# A nanobody against a Lichtheimia APSES-type domain

An arginine projected from a helix of the target, an HTH APSES-type domain-containing protein from Lichtheimia, into a ring of nanobody side chains. Beside it lay a hydrophobic patch with acidic residues at its rim. All structures and outcomes here were computed, and none was tested at the bench.

Target: MDPINRQPHEPTLAAFYWEDQSTLCYHLDVNGILVSRRHDNDMVNGTKLLNLTGISRTRRDTILRGIENGVVIRVGPLHLKGIWIPYHSALELANGYDIMDRVRPLFVENPSEVVSWAATAQYNRLPASSSL

Starting nanobody: QVQLQESGGGLVQPGGSLRLSCAASGDTSNIVSMGWYRQAPGHQRELVAVKVGENITGYTESVKGRFTISRDNARKMVYLQMNSLKPEDTAVYYCNALKTNRASGRGETEEYWGQGTQVTVSS

Predicted complex (target, then binder):
């Protein structure tokens, strides 16, 4: 029997329900940054995705505001605020900035099939500002 | 090591147009984005336009609708078409490139700059 692998913890996908938008979402915690994908249209929080890069805030904002069909979310939980962008735009950014290995579970074809129940339970115990 | 060379600057009347070019040479592998910055005397250098990969472009508000960034990957070129030029567009324009450091996998980038090209819009 092989010893237990003590590799660094890799991000695992958790699910939560986004009440304000009436959709299930999936998120990864990547070094304290929660990056989310919504189930209903596959959009990704581009603001949080680009926070994983080392590029300047001005450059991140300029890139995100230039993406067609972006949606700005200004209210609700902090990790859900930002500029949400189409799946293919998010995928292009993740590949271009060479962060795909850190976020790959977010981009799988069927995220509901790879959700970690342990991560989901842990996430859903957090107090939510949207509990109203 | 990447070298960037701008061209196409000059003197133009208000309402006129210019097309800036930037040629990239050397080790151009892993360039994630190219863009244009500008700096007027007494001002900080500011981002004007950025192109990430093939499909993503962004512009600062003051040039949106007037300037167009484009890229020819086969020729390793990036362009800035500047239309409806105003005196406040007068600046030195710098080409910029970001390369990713693939060894880190953390999205770290290294910046490269051209020498700049002067654009002057006389009122």
């Amino acid at each position: 029997m092989d010893p237990i692998n003590r590799q660094p913890h890799e991000p695992t996908l958790a699910a939560f329900y986004w009440e304000d938008q009436s959709t299930l979402c999936y998120h990864l915690d990547v070094n304290g940054i929660l990056v989310s994908r919504r189930h209903d249209n596959d959009m990704v929080n581009g603001t949080k995705l680009l926070n994983l890069t080392g590029i300047s805030r001005t450059r991140r904002d300029t890139i995100l505001r230039g993406i067609e069909n972006g949606v700005v979310i200004r209210v609700g939980p902090l990790h859900l605020k930002g500029i949400w962008i189409p799946y293919h735009s998010a995928l292009e950014l993740a590949n271009g900035y060479d962060i795909m290995d850190r976020v790959r579970p977010l981009f799988v074809e069927n995220p509901s099939e790879v959700v970690s129940w342990a991560a989901t339970a842990q996430y859903n115990r957090l107090p939510a500002s949207s509990s109203l | 090591q990447v070298q960037l060379q701008e061209s196409g600057g000059g003197l133009v009347q208000p309402g006129g147009s210019l097309r800036l070019s930037c040629a990239a040479s050397g080790d151009t592998s892993n360039i994630v984005s190219m863009g244009w910055y500008r700096q007027a005397p007494g001002h900080q250098r500011e981002l004007v336009a950025v192109k990430v990969g093939e499909n993503i472009t962004g512009y600062t508000e003051s040039v949106k609708g007037r300037f167009t960034i484009s890229r020819d990957n086969a020729r390793k070129m990036v362009y800035l078409q500047m239309n409806s030029l105003k005196p406040e567009d007068t600046a030195v324009y710098y080409c910029n490139a970001l390369k990713t450091n693939r060894a880190s996998g953390r999205g770290e980038t290294e910046e490269y700059w051209g020498q700049g090209t002067q654009v002057t819009v006389s009122s």

Numbering runs sequentially along each chain, not by an antibody scheme. That arginine, target R59, accepted the binder's S33, Y37 and N96 as hydrogen-bond partners. CDR2 covered target I63, I67, E92 and L93, while CDR3 reached target G54, Y97 and D98. The starting nanobody was the first working design.

## CDR3 and its neighbours around target Y97

Round 1 made R102N in CDR3, where the binder's arginine had formed a salt bridge with target D98. The variant's predicted affinity came out behind the working design's. Asparagine only grazed D98, probably being too short and lacking the charge to pair with it. The arginine stayed.

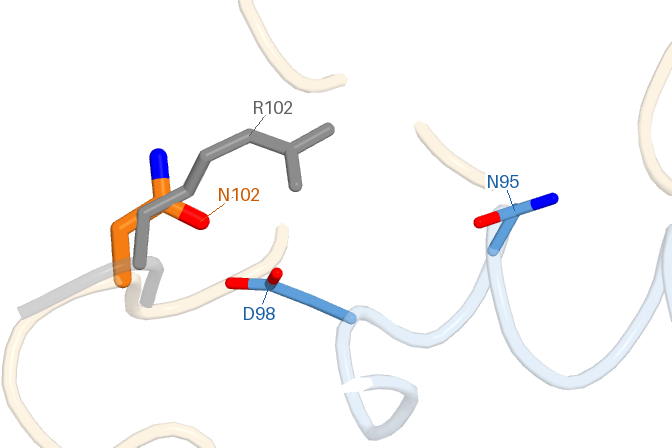
Binder R102N near target N95 and D98, with the old side chain gray, the new one orange and target residues blue. These views use one predicted model apiece and draw its polar contacts as dashes; the text counts only contacts that most of the models share.

Round 2 combined T100V, S104T and R106K in CDR3. T100 had rested on target Y97 and D98, S104 had no steady partner, and R106 had made a backbone hydrogen bond to target R102, close to its like charge. The variant was expected to bind more strongly and became the working design. V100 lay on Y97, T104 stayed free, and K106 kept the bond without the close charge pairing. A greasier contact or reduced repulsion could explain the gain.

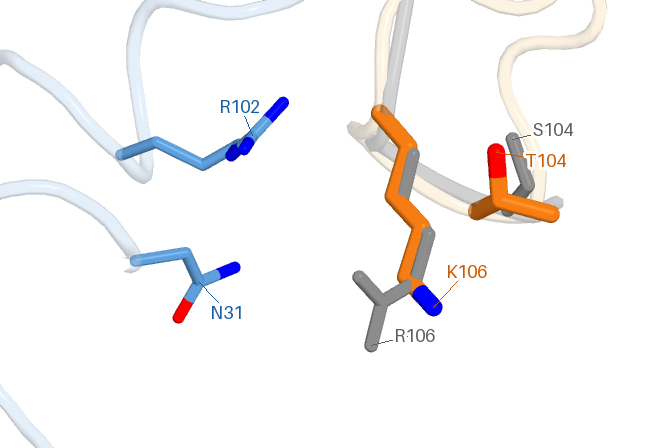
Binder R106K and S104T, with target N31 and R102.

Round 3 tried V52L and T57A in CDR2 with G107Y in CDR3. V52 had touched target I63 and Y97, T57 had brushed target G66, and G107 had bonded backbone to backbone with target G54. The modelled interface was less stable, and the changes were dropped. L52 shifted to target L93, G96 and Y97, while A57 remained peripheral. Y107 reached target T53, I99 and the Y97 backbone, but the G54 bond disappeared, as did packing by binder V32, L98 and V100. The added bulk may have displaced the loops.

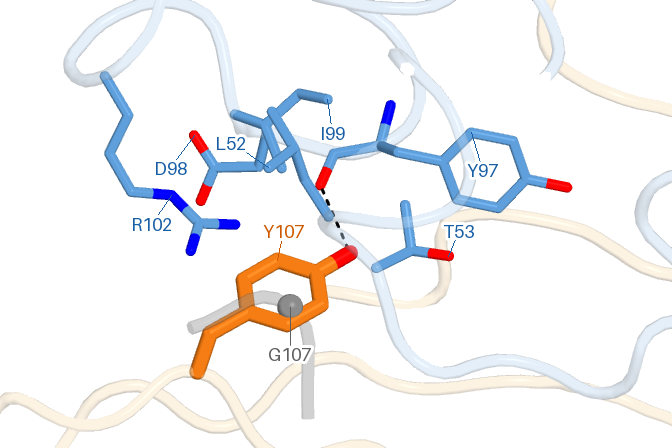
Binder G107Y, with the old binder laid onto the new pose, near target L52, T53, Y97, D98, I99 and R102.

Round 4 brought N96G, V100L and N101P to CDR3. N96 had hydrogen-bonded to target R59, V100 had lain on target Y97, and N101 had skimmed target D98. The predicted hold became far looser, so none was kept. No reliable pose emerged. Losing an R59 partner or reshaping the loop with glycine and proline could each have contributed.

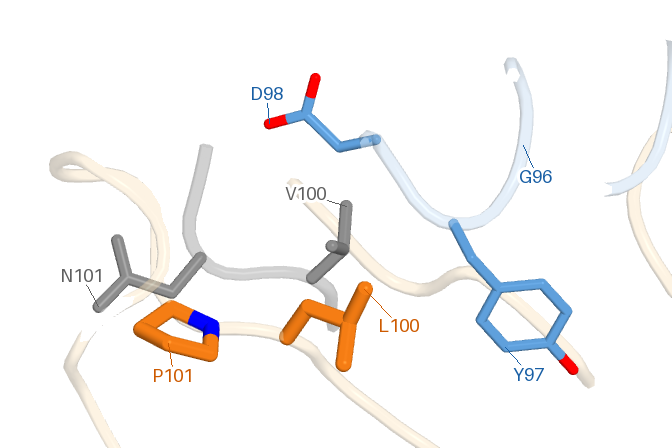
Binder V100L and N101P, with target G96, Y97 and D98.

## CDR2 along the target's helices

Round 5 concerned V50P alone, at a CDR2 valine that sat against target T62 and I63. It hurt predicted binding and was set aside. Proline touched the same residues, so the contacts did not explain the loss. Its missing backbone NH may have disturbed the binder's strand.

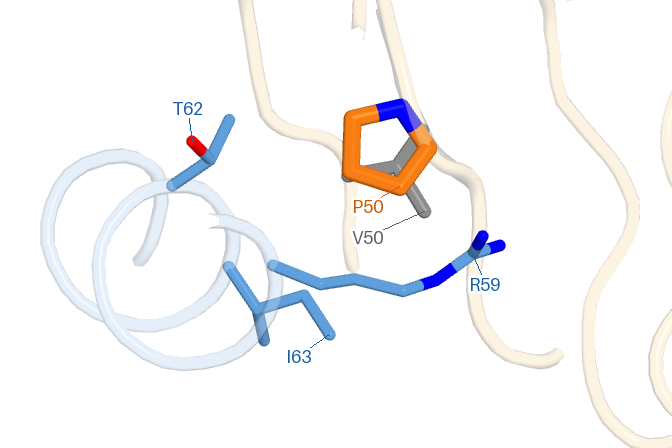
Binder V50P, with target R59, T62 and I63.

Round 6 joined G35E in CDR1 to N55R and G58Y in CDR2. G35 had only approached target R59, and G58 target T62 and G66, whereas N55 had packed and hydrogen-bonded against target E92. In computed affinity, the variant trailed the working design, which stood. E35 formed a salt bridge with R59 and Y58 covered target T62, R65 and G66, but R55 kept only a backbone bond to E92. Binder L47 also left R59, and V50 left target I63. Filling the space beside the glycines perhaps cost existing packing.

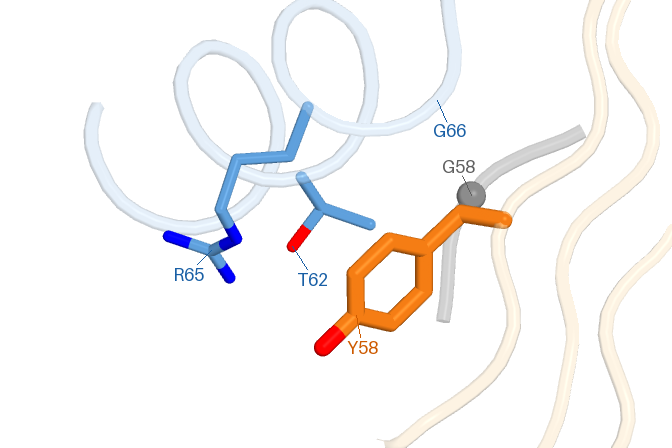
Binder G58Y, with target T62, R65 and G66.

Round 7 altered CDR2 with G53D, I56V and T57P. I56 had nestled among target I67, E92 and L93, while G53 and T57 had grazed target E92 and G66, respectively. Much weaker binding was predicted, and the set was discarded. The complex could not be placed with confidence. An acid near E92, a smaller hydrophobic residue and a constrained backbone were all possible causes.

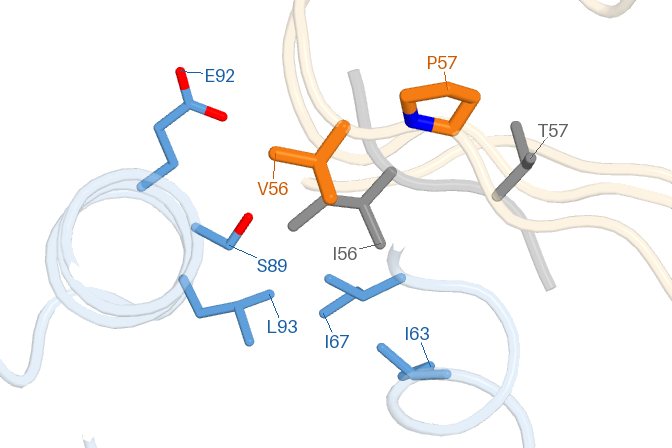
Binder I56V and T57P, with target I63, I67, S89, E92 and L93.

## The flanks of target R59 and the E92 edge

Round 8 introduced V52I in CDR2 with L98E and K106G in CDR3. V52 had contacted target I63 and Y97, L98 had leaned on target R59, and K106 had bonded through its backbone to target R102. The predicted interface was less stable, and the working design was retained. I52 added target L93, G106 preserved the backbone bond, and E98 gained a salt bridge to R59 and a hydrogen bond to Y97. Binder V50, however, lost I63. The new ion pair may not have repaid the cost of stripping water from a carboxylate.

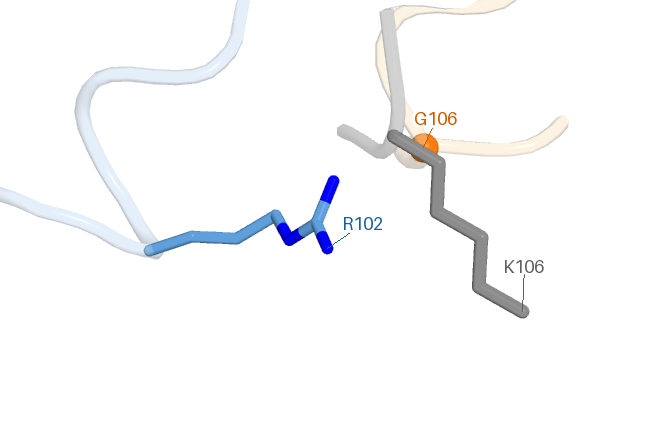
Binder K106G, with target R102.

Round 9 tested L98H alone, replacing the CDR3 leucine that leaned on target R59. The modelled hold tightened, and H98 entered the working design. Histidine kept the packing and added a hydrogen bond to R59. A neutral ring that can both lie against an arginine and accept its hydrogen bond probably suited this spot.

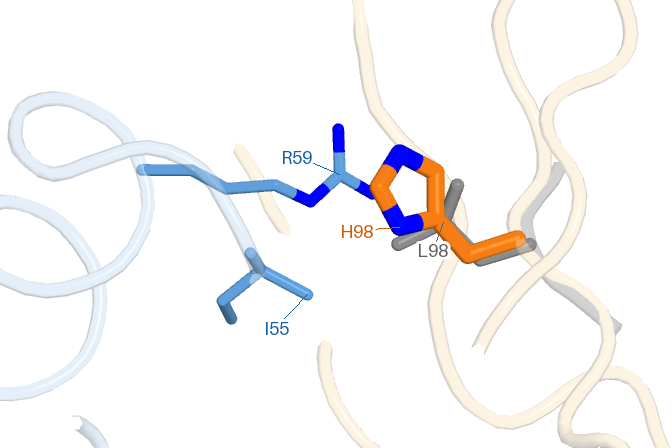
Binder L98H, with target I55 and R59.

Round 10 took up V52Y and Y59F in CDR2 with N101Y in CDR3. V52 had rested on target I63 and Y97, while Y59 and N101 had lightly touched target T62 and D98, respectively. The combination harmed predicted binding and was not adopted. F59 stayed marginal and Y101 found no steady partner. Y52 lay on target E92, L93 and Y97 and bonded to the E92 backbone, but binder N55 and I56 lost contacts with E92. The large ring seemed to crowd out its neighbours.

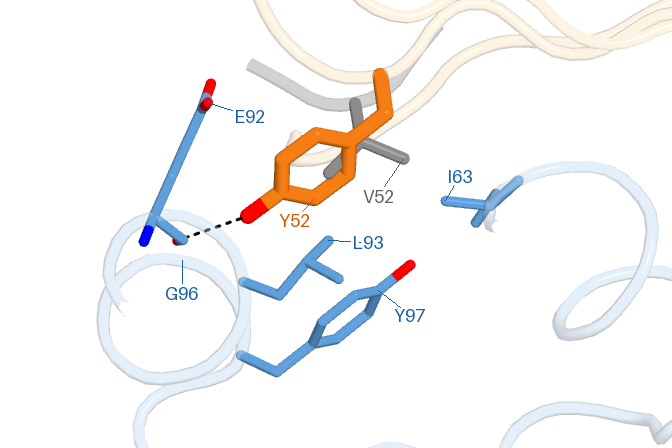
Binder V52Y, with target I63, E92, L93, G96 and Y97.

Round 11 spanned the CDRs with S33R, N55L and R102Y. Binder S33 had hydrogen-bonded to target R59, N55 to target E92, and R102 had paired with target D98. Predicted affinity fell far behind, and the changes were abandoned. There was no trustworthy pose to inspect. Each change removed a polar partner, and R33 would presumably have put like charge beside R59.

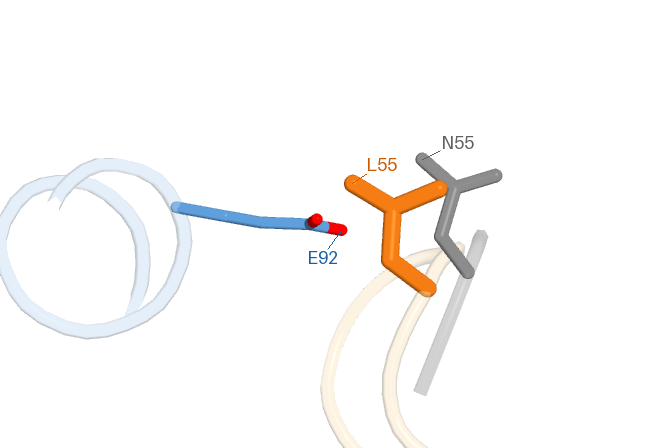
Binder N55L near target E92, with the variant laid onto the earlier design's pose.

Round 12 made V52G, E54Y and N55R in CDR2. V52 had covered target I63 and Y97, E54 had by now only grazed target E92, and N55 had packed and bonded against E92. The variant was expected to bind much more weakly and went no further. Y54 bonded to E92 through its backbone, and R55 formed a salt bridge with it while touching target H88 and S89. G52 made no steady contact, suggesting that polar gains at the rim could not offset an emptied hydrophobic patch.

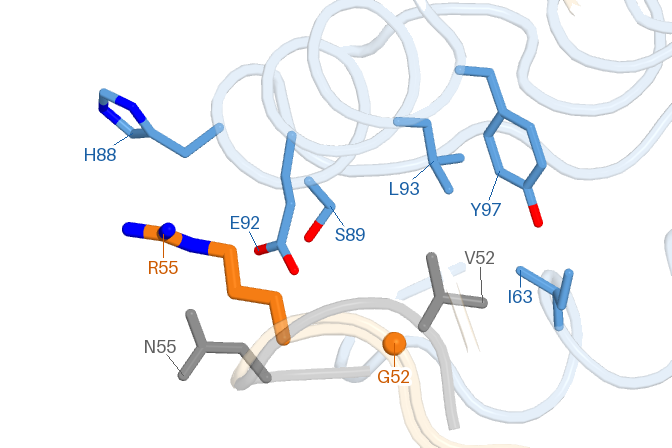
Binder N55R and V52G, with target I63, H88, S89, E92, L93 and Y97.

## The hydrophobic patch and its borders

Round 13 combined V52I in CDR2 with H98E and T109L in CDR3. V52 had touched target I63 and Y97, H98 had packed and bonded against target R59, and T109 had lain on Y97. The computed interface was far less stable, so the working design stayed. I52 added target L93, L109 added target I55, and E98 traded packing on R59 for a salt bridge. Binder V50 lost target T62 and I63, and L47 lost target T58. As in round 8, I52 and E98 together seemed to unseat V50, though their effects could not be separated.

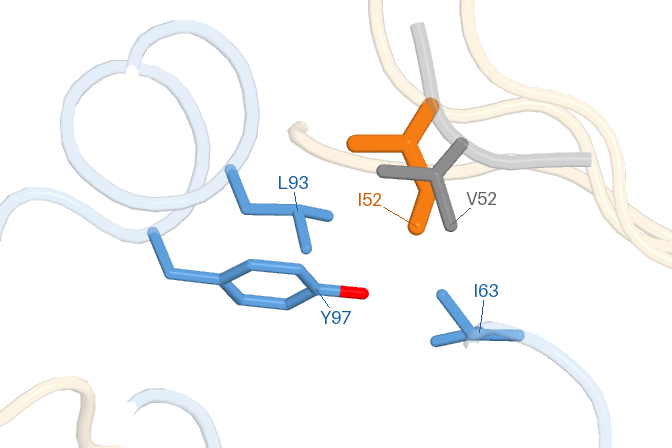
Binder V52I, with target I63, L93 and Y97.

Round 14 paired M34Q in CDR1 with H98Y and V100A in CDR3. M34 had brushed target R59, H98 had packed and bonded against it, and V100 had covered target Y97. The predicted grip loosened greatly, and all were rejected. Q34 remained marginal, Y98 touched target I55 and R59 without the hydrogen bond, and A100 left Y97. Those lost interactions were likely contributors.

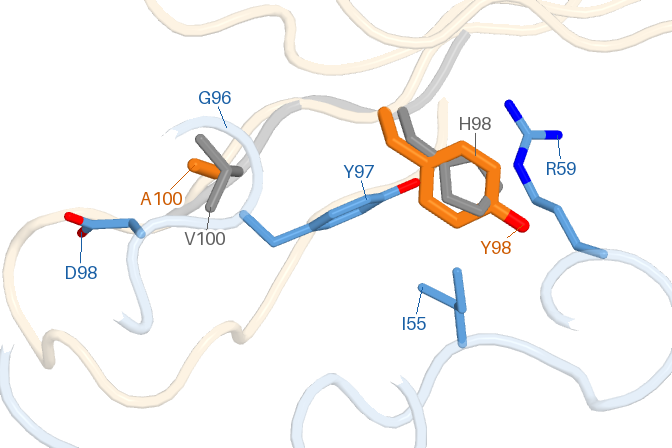
Binder H98Y and V100A, with target I55, R59, G96, Y97 and D98.

Round 15 looked at V52I and I56M in CDR2 with V100E in CDR3. V52 had packed against target I63 and Y97, I56 against target I67, E92 and L93, and V100 against Y97. The set badly damaged predicted binding and was dropped. No dependable pose was found. E100 may have been repelled by target D98, and the larger CDR2 residues may have fitted poorly.

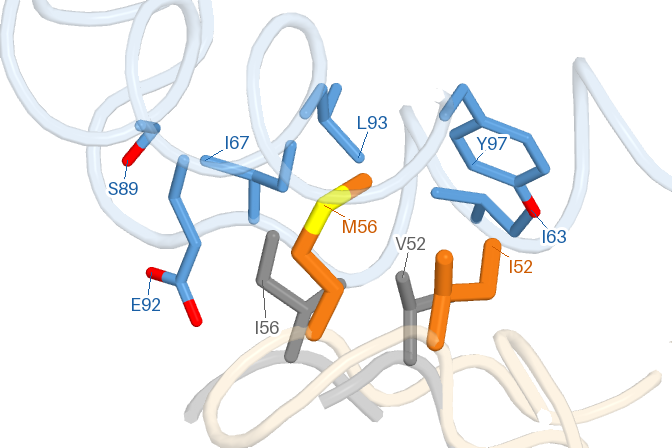
Binder I56M and V52I, with the variant laid onto the earlier design's pose, near target I63, I67, S89, E92, L93 and Y97.

Round 16 made Y59P alone, at a CDR2 tyrosine that scarcely reached target T62. Its computed affinity came out far behind, and tyrosine stayed. The pose became uncertain. So faint a contact could hardly explain this, and proline more likely distorted the strand supporting CDR2.

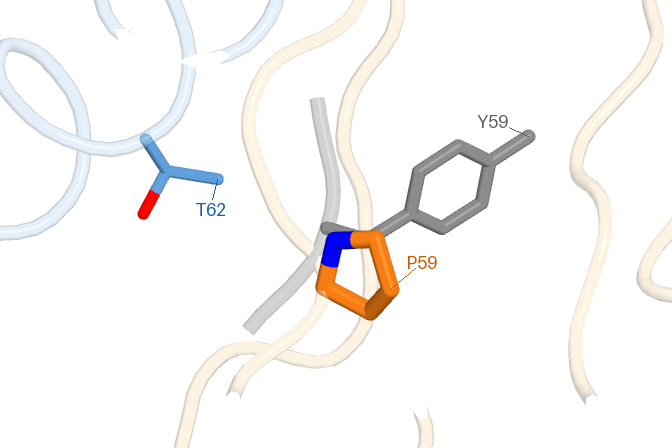
Binder Y59P near target T62, with the variant laid onto the earlier design's pose.

Round 17 brought M34V in CDR1 together with A103G and T109F in CDR3. M34 had skimmed target R59, A103 had no steady partner, and T109 had rested on target Y97. Stronger binding was predicted, and the variant became the working design. V34 stayed marginal, G103 made a backbone hydrogen bond to target D98, and F109 spread over target G54, I55 and Y97. Binder S33 gained Y97 and V52 gained target L93, although L47 lost target T58. Broader aromatic packing and a more pliable loop may both have helped.

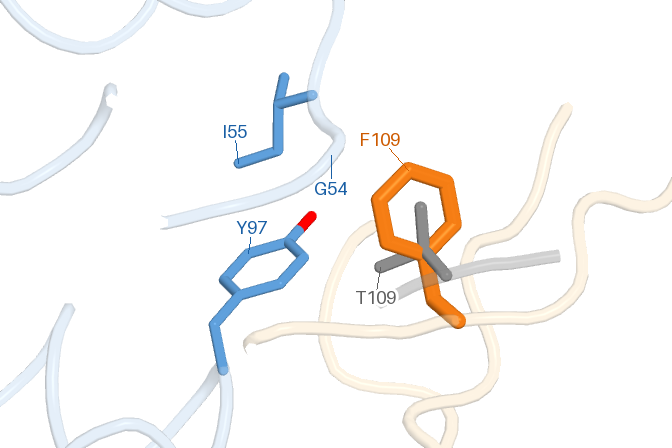
Binder T109F, with target G54, I55 and Y97.

## What this target wants from a binder

The best design overall carried M34V, L98H, T100V, A103G, S104T, R106K and T109F. Its interface was confidently modelled, and its predicted binding was far better than the start's.

Final nanobody: QVQLQESGGGLVQPGGSLRLSCAASGDTSNIVSVGWYRQAPGHQRELVAVKVGENITGYTESVKGRFTISRDNARKMVYLQMNSLKPEDTAVYYCNAHKVNRGTGKGEFEEYWGQGTQVTVSS

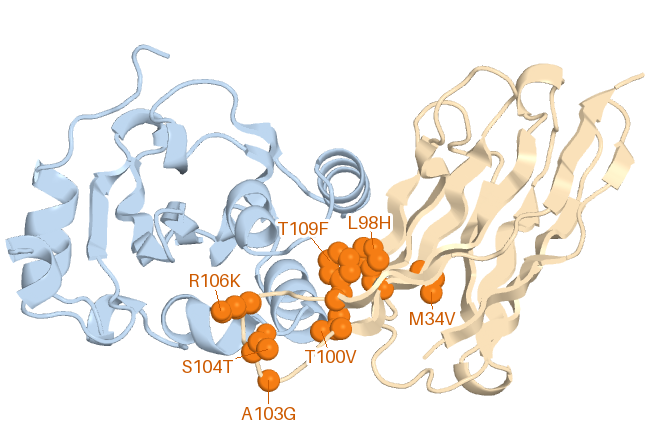
The whole final complex, with the target pale blue, the binder pale orange and side chains that differ from the start as orange spheres.

The predictions favored neutral hydrogen-bond partners around target R59: binder S33, Y37, N96 and especially H98, whose benefit was seen in isolation. Target D98 suited the long, positive side chain of binder R102, and target E92 was served by binder N55.

On the hydrophobic patch, they favored compact branched residues at binder V50, V52 and I56, with V32, V100 and F109 gathered around target Y97. Glycines at binder 103 and 107 bonded through their backbones to target D98 and G54. Most of these preferences came from grouped changes and are less certain individually.

The predictions disfavored proline at binder 50 and 59. Variants that resized position 52, shrank position 100 or put glutamate against target R59 also lost ground, always alongside other changes. A new salt bridge was not enough for a predicted gain when existing packing was lost.